The starting design is a 125-residue nanobody (VHH) directed at a DUF4286 domain-containing protein from Capnocytophaga.

Target sequence: MYIYNLTSVVSIEVQKQWLDWLKNEYALSIKNKGQIDEIRVFKILNLEKEHTYAIHHQTSSPQNLMSFIQEDIPKIQAECFRKFSDKVLMFGTELKEIEL

Starting design: DVQLVESGGGLVQPGGSLRLSCAASGFTSRRYVQGWFRQAPGKEREFIGAIPVVLGTTYYADSEQGRFTISRDNSKNTLYLQMNSLRPEDTAVYYCAKLRGFLSPRDPENEVDYWGQGTLVTVSS

Modelled complex:
Amino acid sequence: MYIYNLTSVVSIEVQKQWLDWLKNEYALSIKNKGQIDEIRVFKILNLEKEHTYAIHHQTSSPQNLMSFIQEDIPKIQAECFRKFSDKVLMFGTELKEIEL
Amino acid sequence: DVQLVESGGGLVQPGGSLRLSCAASGFTSRRYVQGWFRQAPGKEREFIGAIPVVLGTTYYADSEQGRFTISRDNSKNTLYLQMNSLRPEDTAVYYCAKLRGFLSPRDPENEVDYWGQGTLVTVSS
Repeated sequence: MYIYNLTSVVSIEVQKQWLDWLKNEYALSIKNKGQIDEIRVFKILNLEKEHTYAIHHQTSSPQNLMSFIQEDIPKIQAECFRKFSDKVLMFGTELKEIEL
Repeated sequence: DVQLVESGGGLVQPGGSLRLSCAASGFTSRRYVQGWFRQAPGKEREFIGAIPVVLGTTYYADSEQGRFTISRDNSKNTLYLQMNSLRPEDTAVYYCAKLRGFLSPRDPENEVDYWGQGTLVTVSS
């Protein structure tokens, strides 16, 4: 199982608009392409001044993960920067599940 | 004005160590990533590693062999690159960079907003 984790540090002043964008535009556009099997969003707890979220994009296909990162993620960053400028930081990591 | 100023470059013998500094100023927020890149003569610019200012977690290029350490001094808003066990192959211009984000280690240069001027490191006997 593979996950592209996108850690997003969101300023308080744009938090509501960013969450609305995430729900109404971001998640829907990604699911419609069919490369990503599941999207889950988590808020990182115990951070007082900054709202930090982890967005997990899950797929069983390493090829779909590669295509998503190469083709879609740059467009997502450009749109996020256009809408929110420096009020949202995104930091991505690629994860592979380790079986216990 | 946004400024990134590298310092600490110079001539060093093989097996030696060097610490580079990057002083950052003119930024209005801390929601960005700092990174180190290098460009050897005749080669493409190469990513070394990155650190988000707010989160503090360091990410290194897959090709990194554990000889280099990235750190920050938050009080001075200064990024460091500690280079140990230097080899002649490490001869390059080293660049500090400000990135608007860090989406993938595979092509981080597309995220760069500002480059420093670069500092030359020469590793030679």

Nothing here is measured in the laboratory: all structures and effects on binding are computed. Residues are numbered sequentially along each chain, not by an antibody scheme.

All three binding loops reach the target. In CDR1, Arg31 lies against target Val9, Ser11, Lys87 and Leu89, forms a salt bridge with Glu50, and hydrogen-bonds to the backbone of Asp86 and Lys87. In CDR2, Pro52 rests on target Phe91 and Leu55 on target Val9. In CDR3, Phe102 pairs its backbone with the target strand at Met90 and Gly92, while Leu103 meets target Tyr4, Ile73, Gln77 and Met90. Binder Arg100, Arg106 and Glu111 make further contacts. Each trial is compared with the reference, the best design up to that point.

## Trial 1: E109V + E111Y

The CDR3 pair E109V + E111Y outperforms the starting design in silico and becomes the reference. Position 109 has no stable target contact before or after, and Tyr111 only grazes target Gln77, against which Glu111 sits. Elsewhere, binder Val33 gains target Leu89, Val54 gains target Glu50, and Leu55 moves from target Val9 to Phe91, while Arg31 loses its salt bridge and its contact with target Leu89. This repacking or the removal of two negative charges may help, but neither edit can be credited alone.

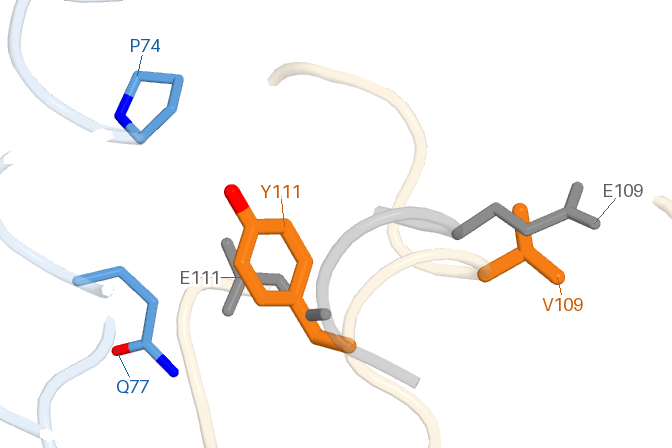
E109V + E111Y with target Pro74 and Gln77, showing old side chains in gray, new ones in orange and target residues in blue. Only one of the repeated predictions is pictured each time, with dashes for its possible hydrogen bonds; only those that persist from model to model count as bonds in the text.

## Trial 2: F102T

F102T, in CDR3, underperforms the reference in silico. In the reference, Phe102 nestles against target Leu6, Ile73, Gln77 and Met90, a largely nonpolar patch where helix meets strands. Threonine keeps the backbone hydrogen bond to Met90 and touches target Phe91, but gives up that packing. Backbone pairing apparently cannot make up for the missing ring.

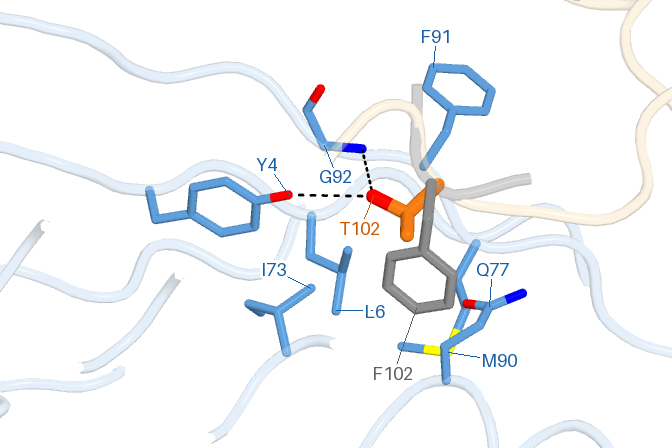
F102T with target Leu6, Ile73, Gln77, Met90 and Phe91.

## Trial 3: Y59H

With Y59H in CDR2, the design underperforms in silico. Tyr59 lies on target strand residues Phe91 and Thr93, whereas histidine finds no lasting contact, and binder Val54 also loses target Glu50. The smaller, more polar ring probably covers this strand surface less well.

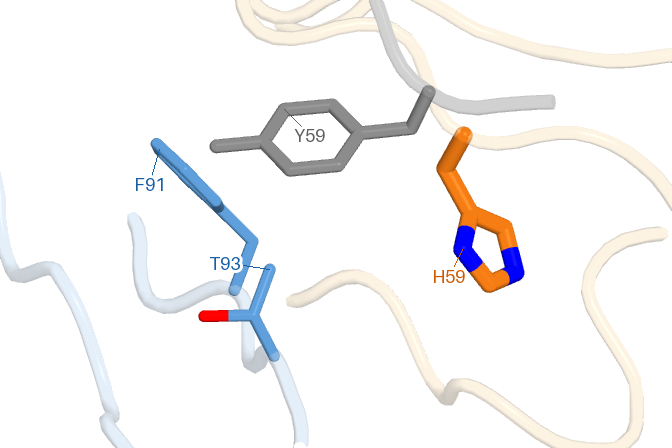
Y59H with target Phe91 and Thr93.

## Trial 4: F102H

The CDR3 edit F102H underperforms in silico. Histidine only brushes target Tyr4, Met90, Phe91 and Gly92, losing both phenylalanine's packing and its backbone bond to Met90. A flat ring alone seems insufficient, which suggests that hydrophobicity matters here.

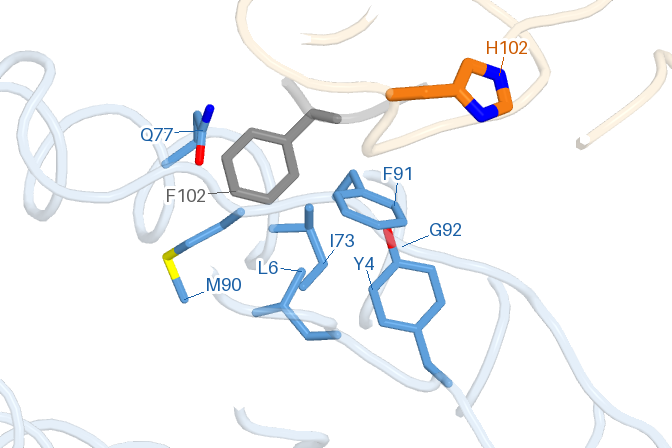
F102H with target Tyr4, Met90, Phe91 and Gly92.

## Trial 5: Y32E

Y32E places an acid in CDR1 and underperforms in silico. Both side chains make only glancing contact with target Leu89, and the variant even gains backbone hydrogen bonds from binder Gly101 and Leu103 to target Met90 and Gly92, respectively. The contacts do not explain the decline.

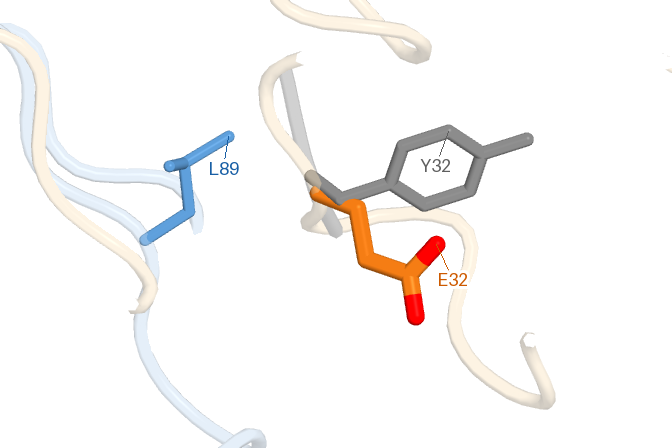
Y32E beside target Leu89.

## Trial 6: R31K

R31K, which keeps the positive charge in CDR1, underperforms in silico. Lysine stays against target Val9, Ser11 and Lys87, and adds contact with Val10 and a hydrogen bond to Ser11. It loses the bonds to the target backbone at Asp86 and Lys87. Arginine's broad guanidinium group can reach several acceptors at once, and lysine's flexible chain and single amine may offer too little in exchange.

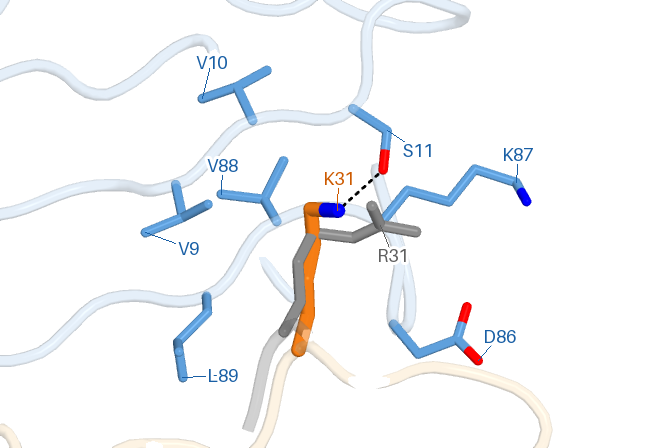
R31K with target Val9, Val10, Ser11, Asp86 and Lys87.

## Trial 7: R31Y

R31Y performs about level with the reference in silico and is not carried forward. Tyrosine also lacks arginine's bonds to the target backbone, but covers target Leu89 as well as Val9, Ser11 and Lys87. Nearby, binder Ser29 bonds to the backbone of target Asp86 and binder Arg30 forms a salt bridge with target Glu50, which Val54 no longer touches. Aromatic packing and help from these neighbors plausibly offset the losses.

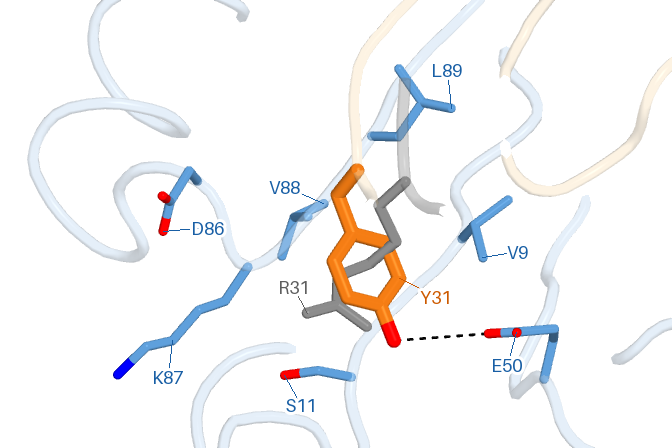
R31Y with target Val9, Ser11, Glu50, Asp86, Lys87 and Leu89.

## Trial 8: P105M

In CDR3, P105M roughly matches the reference in silico, so proline stays. Pro105 rests on Ile69 of the target helix, while methionine only skims target Gly92, and binder Phe102 gains target Phe91. Either the Ile69 contact contributes little or the new packing balances its loss.

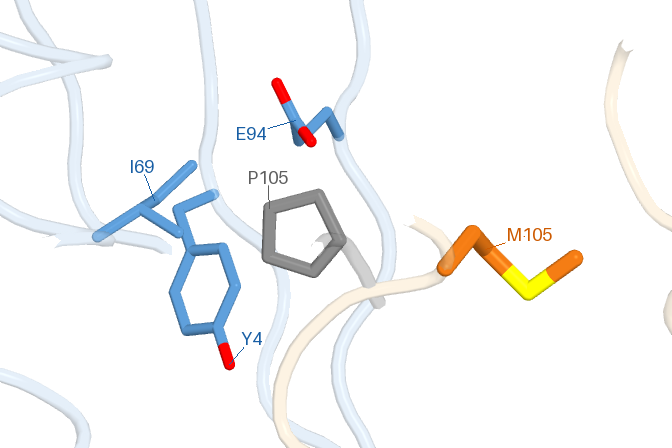
P105M with target Tyr4, Ile69 and Glu94.

## Trial 9: V54W

The CDR2 edit V54W underperforms by a wide margin in silico. Val54 fits against target Val9 and Glu50, but the tryptophan variant cannot be placed reliably on the target. The indole may be too bulky for this site, although there is no dependable structure to confirm a clash.

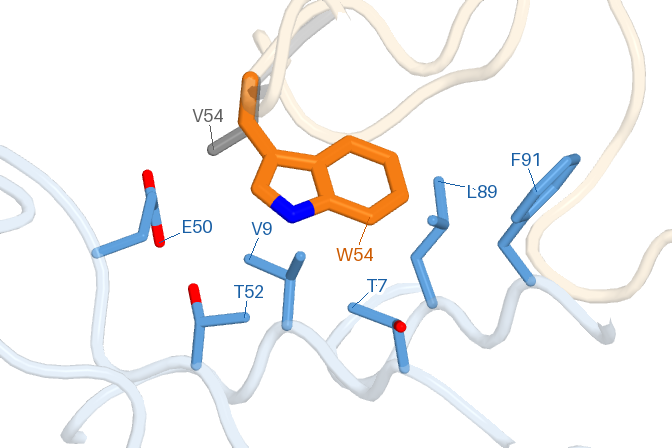
V54W with target Thr7, Val9, Glu50 and Thr52.

## Trial 10: F102N

With F102N, the design underperforms in silico. Asparagine hydrogen-bonds to target Tyr4 and still touches Gln77, but loses Leu6, Ile73 and Met90, including the backbone pairing. As with threonine and histidine, a smaller polar residue appears to be a poor exchange for phenylalanine's nonpolar surface.

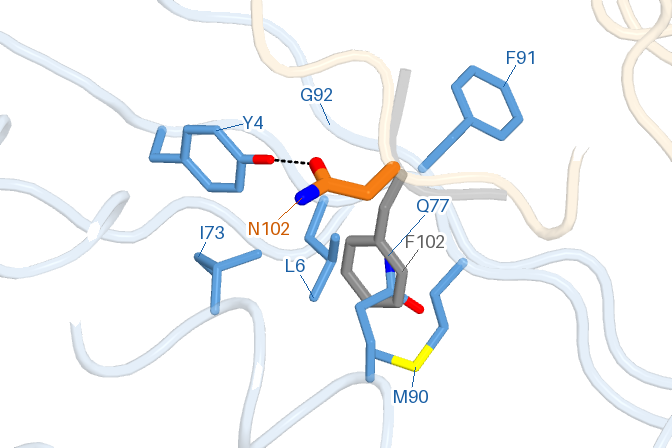
F102N with target Tyr4, Leu6, Ile73, Gln77 and Met90.

## Trial 11: Y32L

Y32L puts an aliphatic side chain in CDR1 and underperforms in silico. Like tyrosine, leucine scarcely reaches target Leu89. Binder Arg31 regains its salt bridge and Leu55 gains target Thr7, so the contacts again give no explanation. Since both an acidic and a nonpolar replacement fare worse, Tyr32 may support the binder's own loop structure.

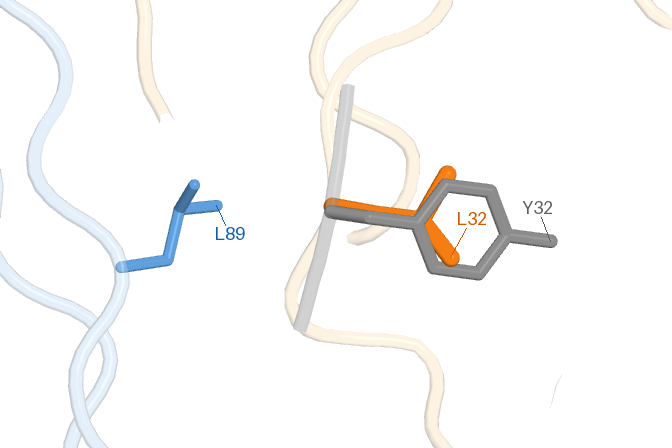
Y32L beside target Leu89.

## Trial 12: P52G

In CDR2, P52G underperforms the reference in silico. Pro52 sits against the ring of target Phe91, whereas the glycine variant has no well-defined binding mode. Glycine removes that packing surface and frees the backbone, and either effect could unsettle the loop.

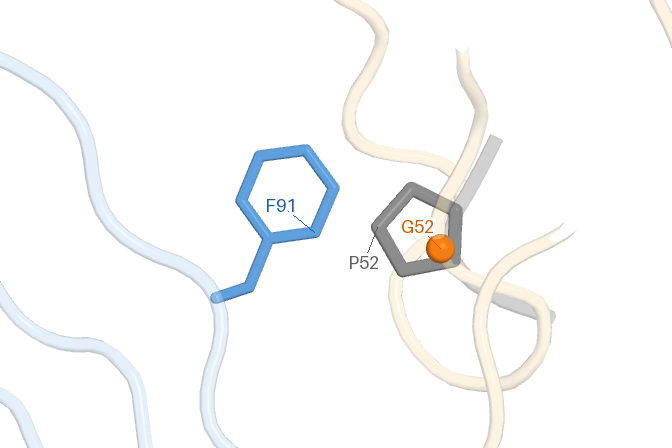
P52G beside target Phe91.

## Trial 13: V33I + Y111E

Together, V33I + Y111E underperform severely in silico. In the reference, Val33 of CDR1 contacts target Leu89 and Tyr111 of CDR3 lightly touches target Gln77. The variant's placement is too uncertain to assign contacts. An extra methyl group might crowd Leu89, or the restored negative charge might be unfavorable, but the trial cannot separate the two.

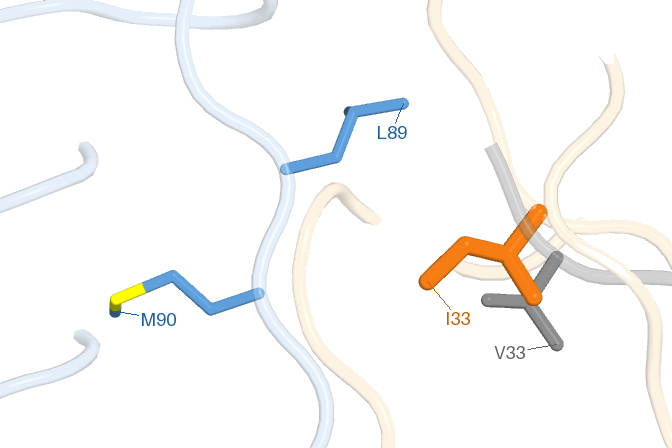
V33I with target Leu89 and Met90.

## Trial 14: G101I + Y111Q

The CDR3 combination G101I + Y111Q underperforms in silico. Gly101 makes marginal contact with target Leu89 and Met90, while isoleucine leans on target Gln77 instead. Gln111 has no persistent partner, and binder Leu55 gains target Thr7. The loop may need glycine's flexibility or tyrosine's ring, but neither edit is tested alone.

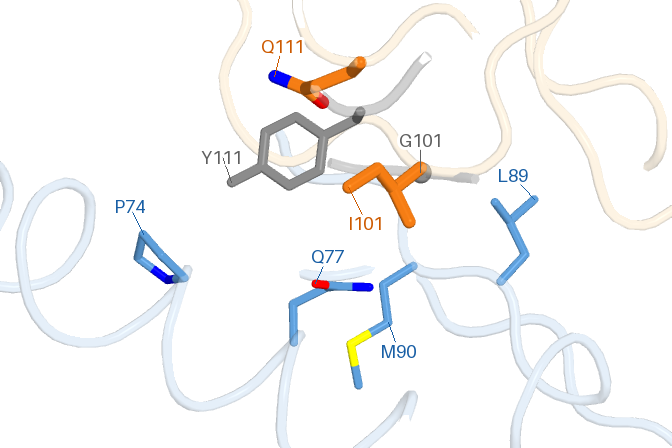
G101I + Y111Q with target Pro74, Gln77, Leu89 and Met90.

## Trial 15: R31D

R31D reverses a charge in CDR1 and greatly underperforms in silico. Arginine spans target Val9, Ser11 and the loop at Asp86 and Lys87, but no reliable complex emerges with aspartate. This short side chain cannot donate arginine's hydrogen bonds or supply tyrosine's packing, and target Glu50 and Asp86 may repel it.

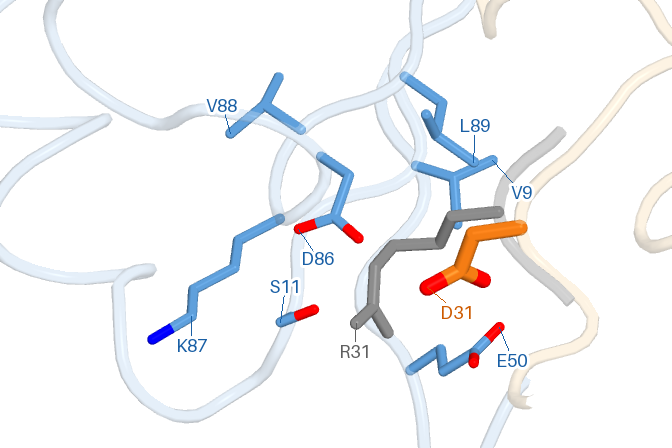
R31D with target Val9, Ser11, Glu50, Asp86 and Lys87.

## Trial 16: P52W

The design carrying P52W underperforms in silico. Tryptophan keeps proline's contact with target Phe91, but the binder shifts. Its Arg31 and Val54 lose target Val9, and its Val33 loses target Leu89, although Ser29 and Arg31 pick up target Asp86 and Arg31 also reaches Leu89. Taken with P52G, this suggests that the site suits a compact, rigid residue.

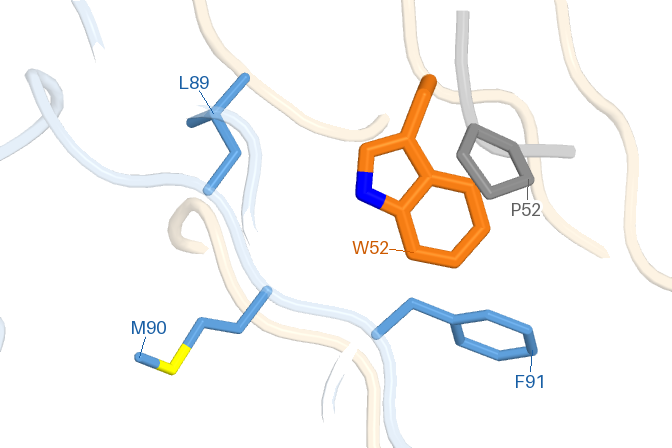
P52W with target Leu89, Met90 and Phe91.

## Trial 17: P108A

P108A, in CDR3, outperforms the reference in silico and is carried forward. Neither proline nor alanine holds a contact with the target. Binder Arg31 regains its salt bridge to target Glu50, and Phe102 gains target Phe91. Each of these contacts also appears in variants that do not improve, so neither clearly explains the result. Releasing proline's backbone constraint may let CDR3 settle more favorably.

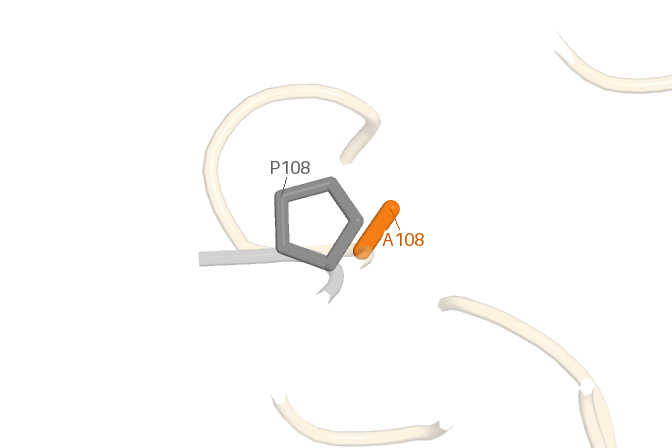
P108A, with no target residue near enough to be drawn.

## Trial 18: L103F

The CDR3 edit L103F outperforms in silico and becomes the reference. Leu103 touches the target helix at Ile73, Pro74 and Gln77. Phenylalanine keeps the hydrogen bond from its backbone to target Tyr4 and gives up Pro74, but extends to target strand residues Leu6, Met90 and Phe91. Binder Arg31 gains target Leu89, while Tyr59 loses target Thr93 and Phe102 loses target Phe91. The larger ring probably fills the nonpolar space between helix and strands more completely.

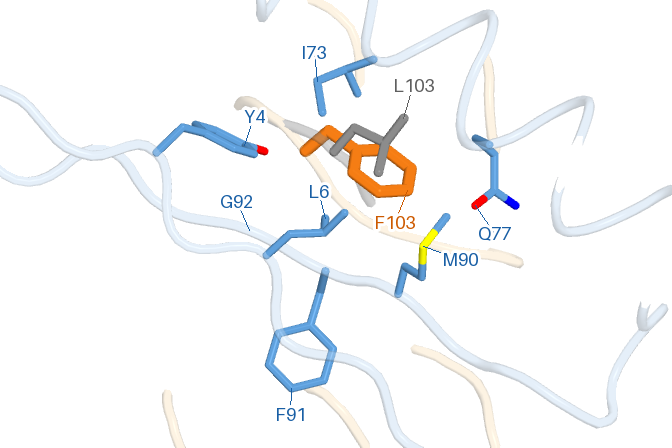
L103F with target Tyr4, Leu6, Ile73, Gln77, Met90 and Phe91.

## The final design

The best design carries L103F + P108A + E109V + E111Y. It far outperforms the starting design in silico, and its interface is predicted with confidence.

Final sequence: DVQLVESGGGLVQPGGSLRLSCAASGFTSRRYVQGWFRQAPGKEREFIGAIPVVLGTTYYADSEQGRFTISRDNSKNTLYLQMNSLRPEDTAVYYCAKLRGFFSPRDAVNYVDYWGQGTLVTVSS

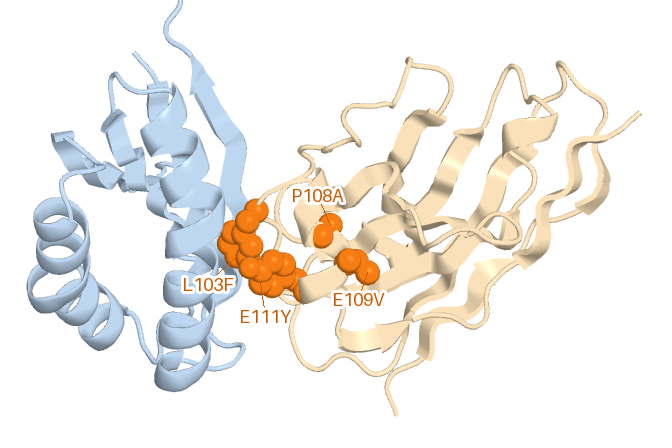
The whole final complex, with the target in pale blue, the binder in pale orange and side chains that differ from the start as orange spheres.

## What the predictions favor

The predictions favor a binder that pairs its backbone with the target strand at Met90 and Gly92 and covers the adjoining patch of Leu6, Ile73, Gln77 and Met90. Phenylalanine is the best residue tried at both binder positions 102 and 103. In the final model, Phe102 supplies the pairing and Phe103 the packing.

Around target Phe91, the preferred binder residues are a rigid Pro52 and an aromatic Tyr59, with Leu55 alongside. Compact valines at binder positions 33 and 54 meet target Leu89 and Val9. Position 31 favors arginine, which bonds to the backbone of the target loop, although tyrosine does about as well. Tyr32 and Ala108 are preferred despite little or no direct contact, while Val109 and Tyr111 are supported only as a pair.

The predictions argue against smaller polar residues at 102, histidine at 59, glycine or tryptophan at 52, lysine at 31, glutamate or leucine at 32, and the pair G101I + Y111Q. The largest predicted losses in binding come from aspartate at 31, tryptophan at 54 and the pair V33I + Y111E.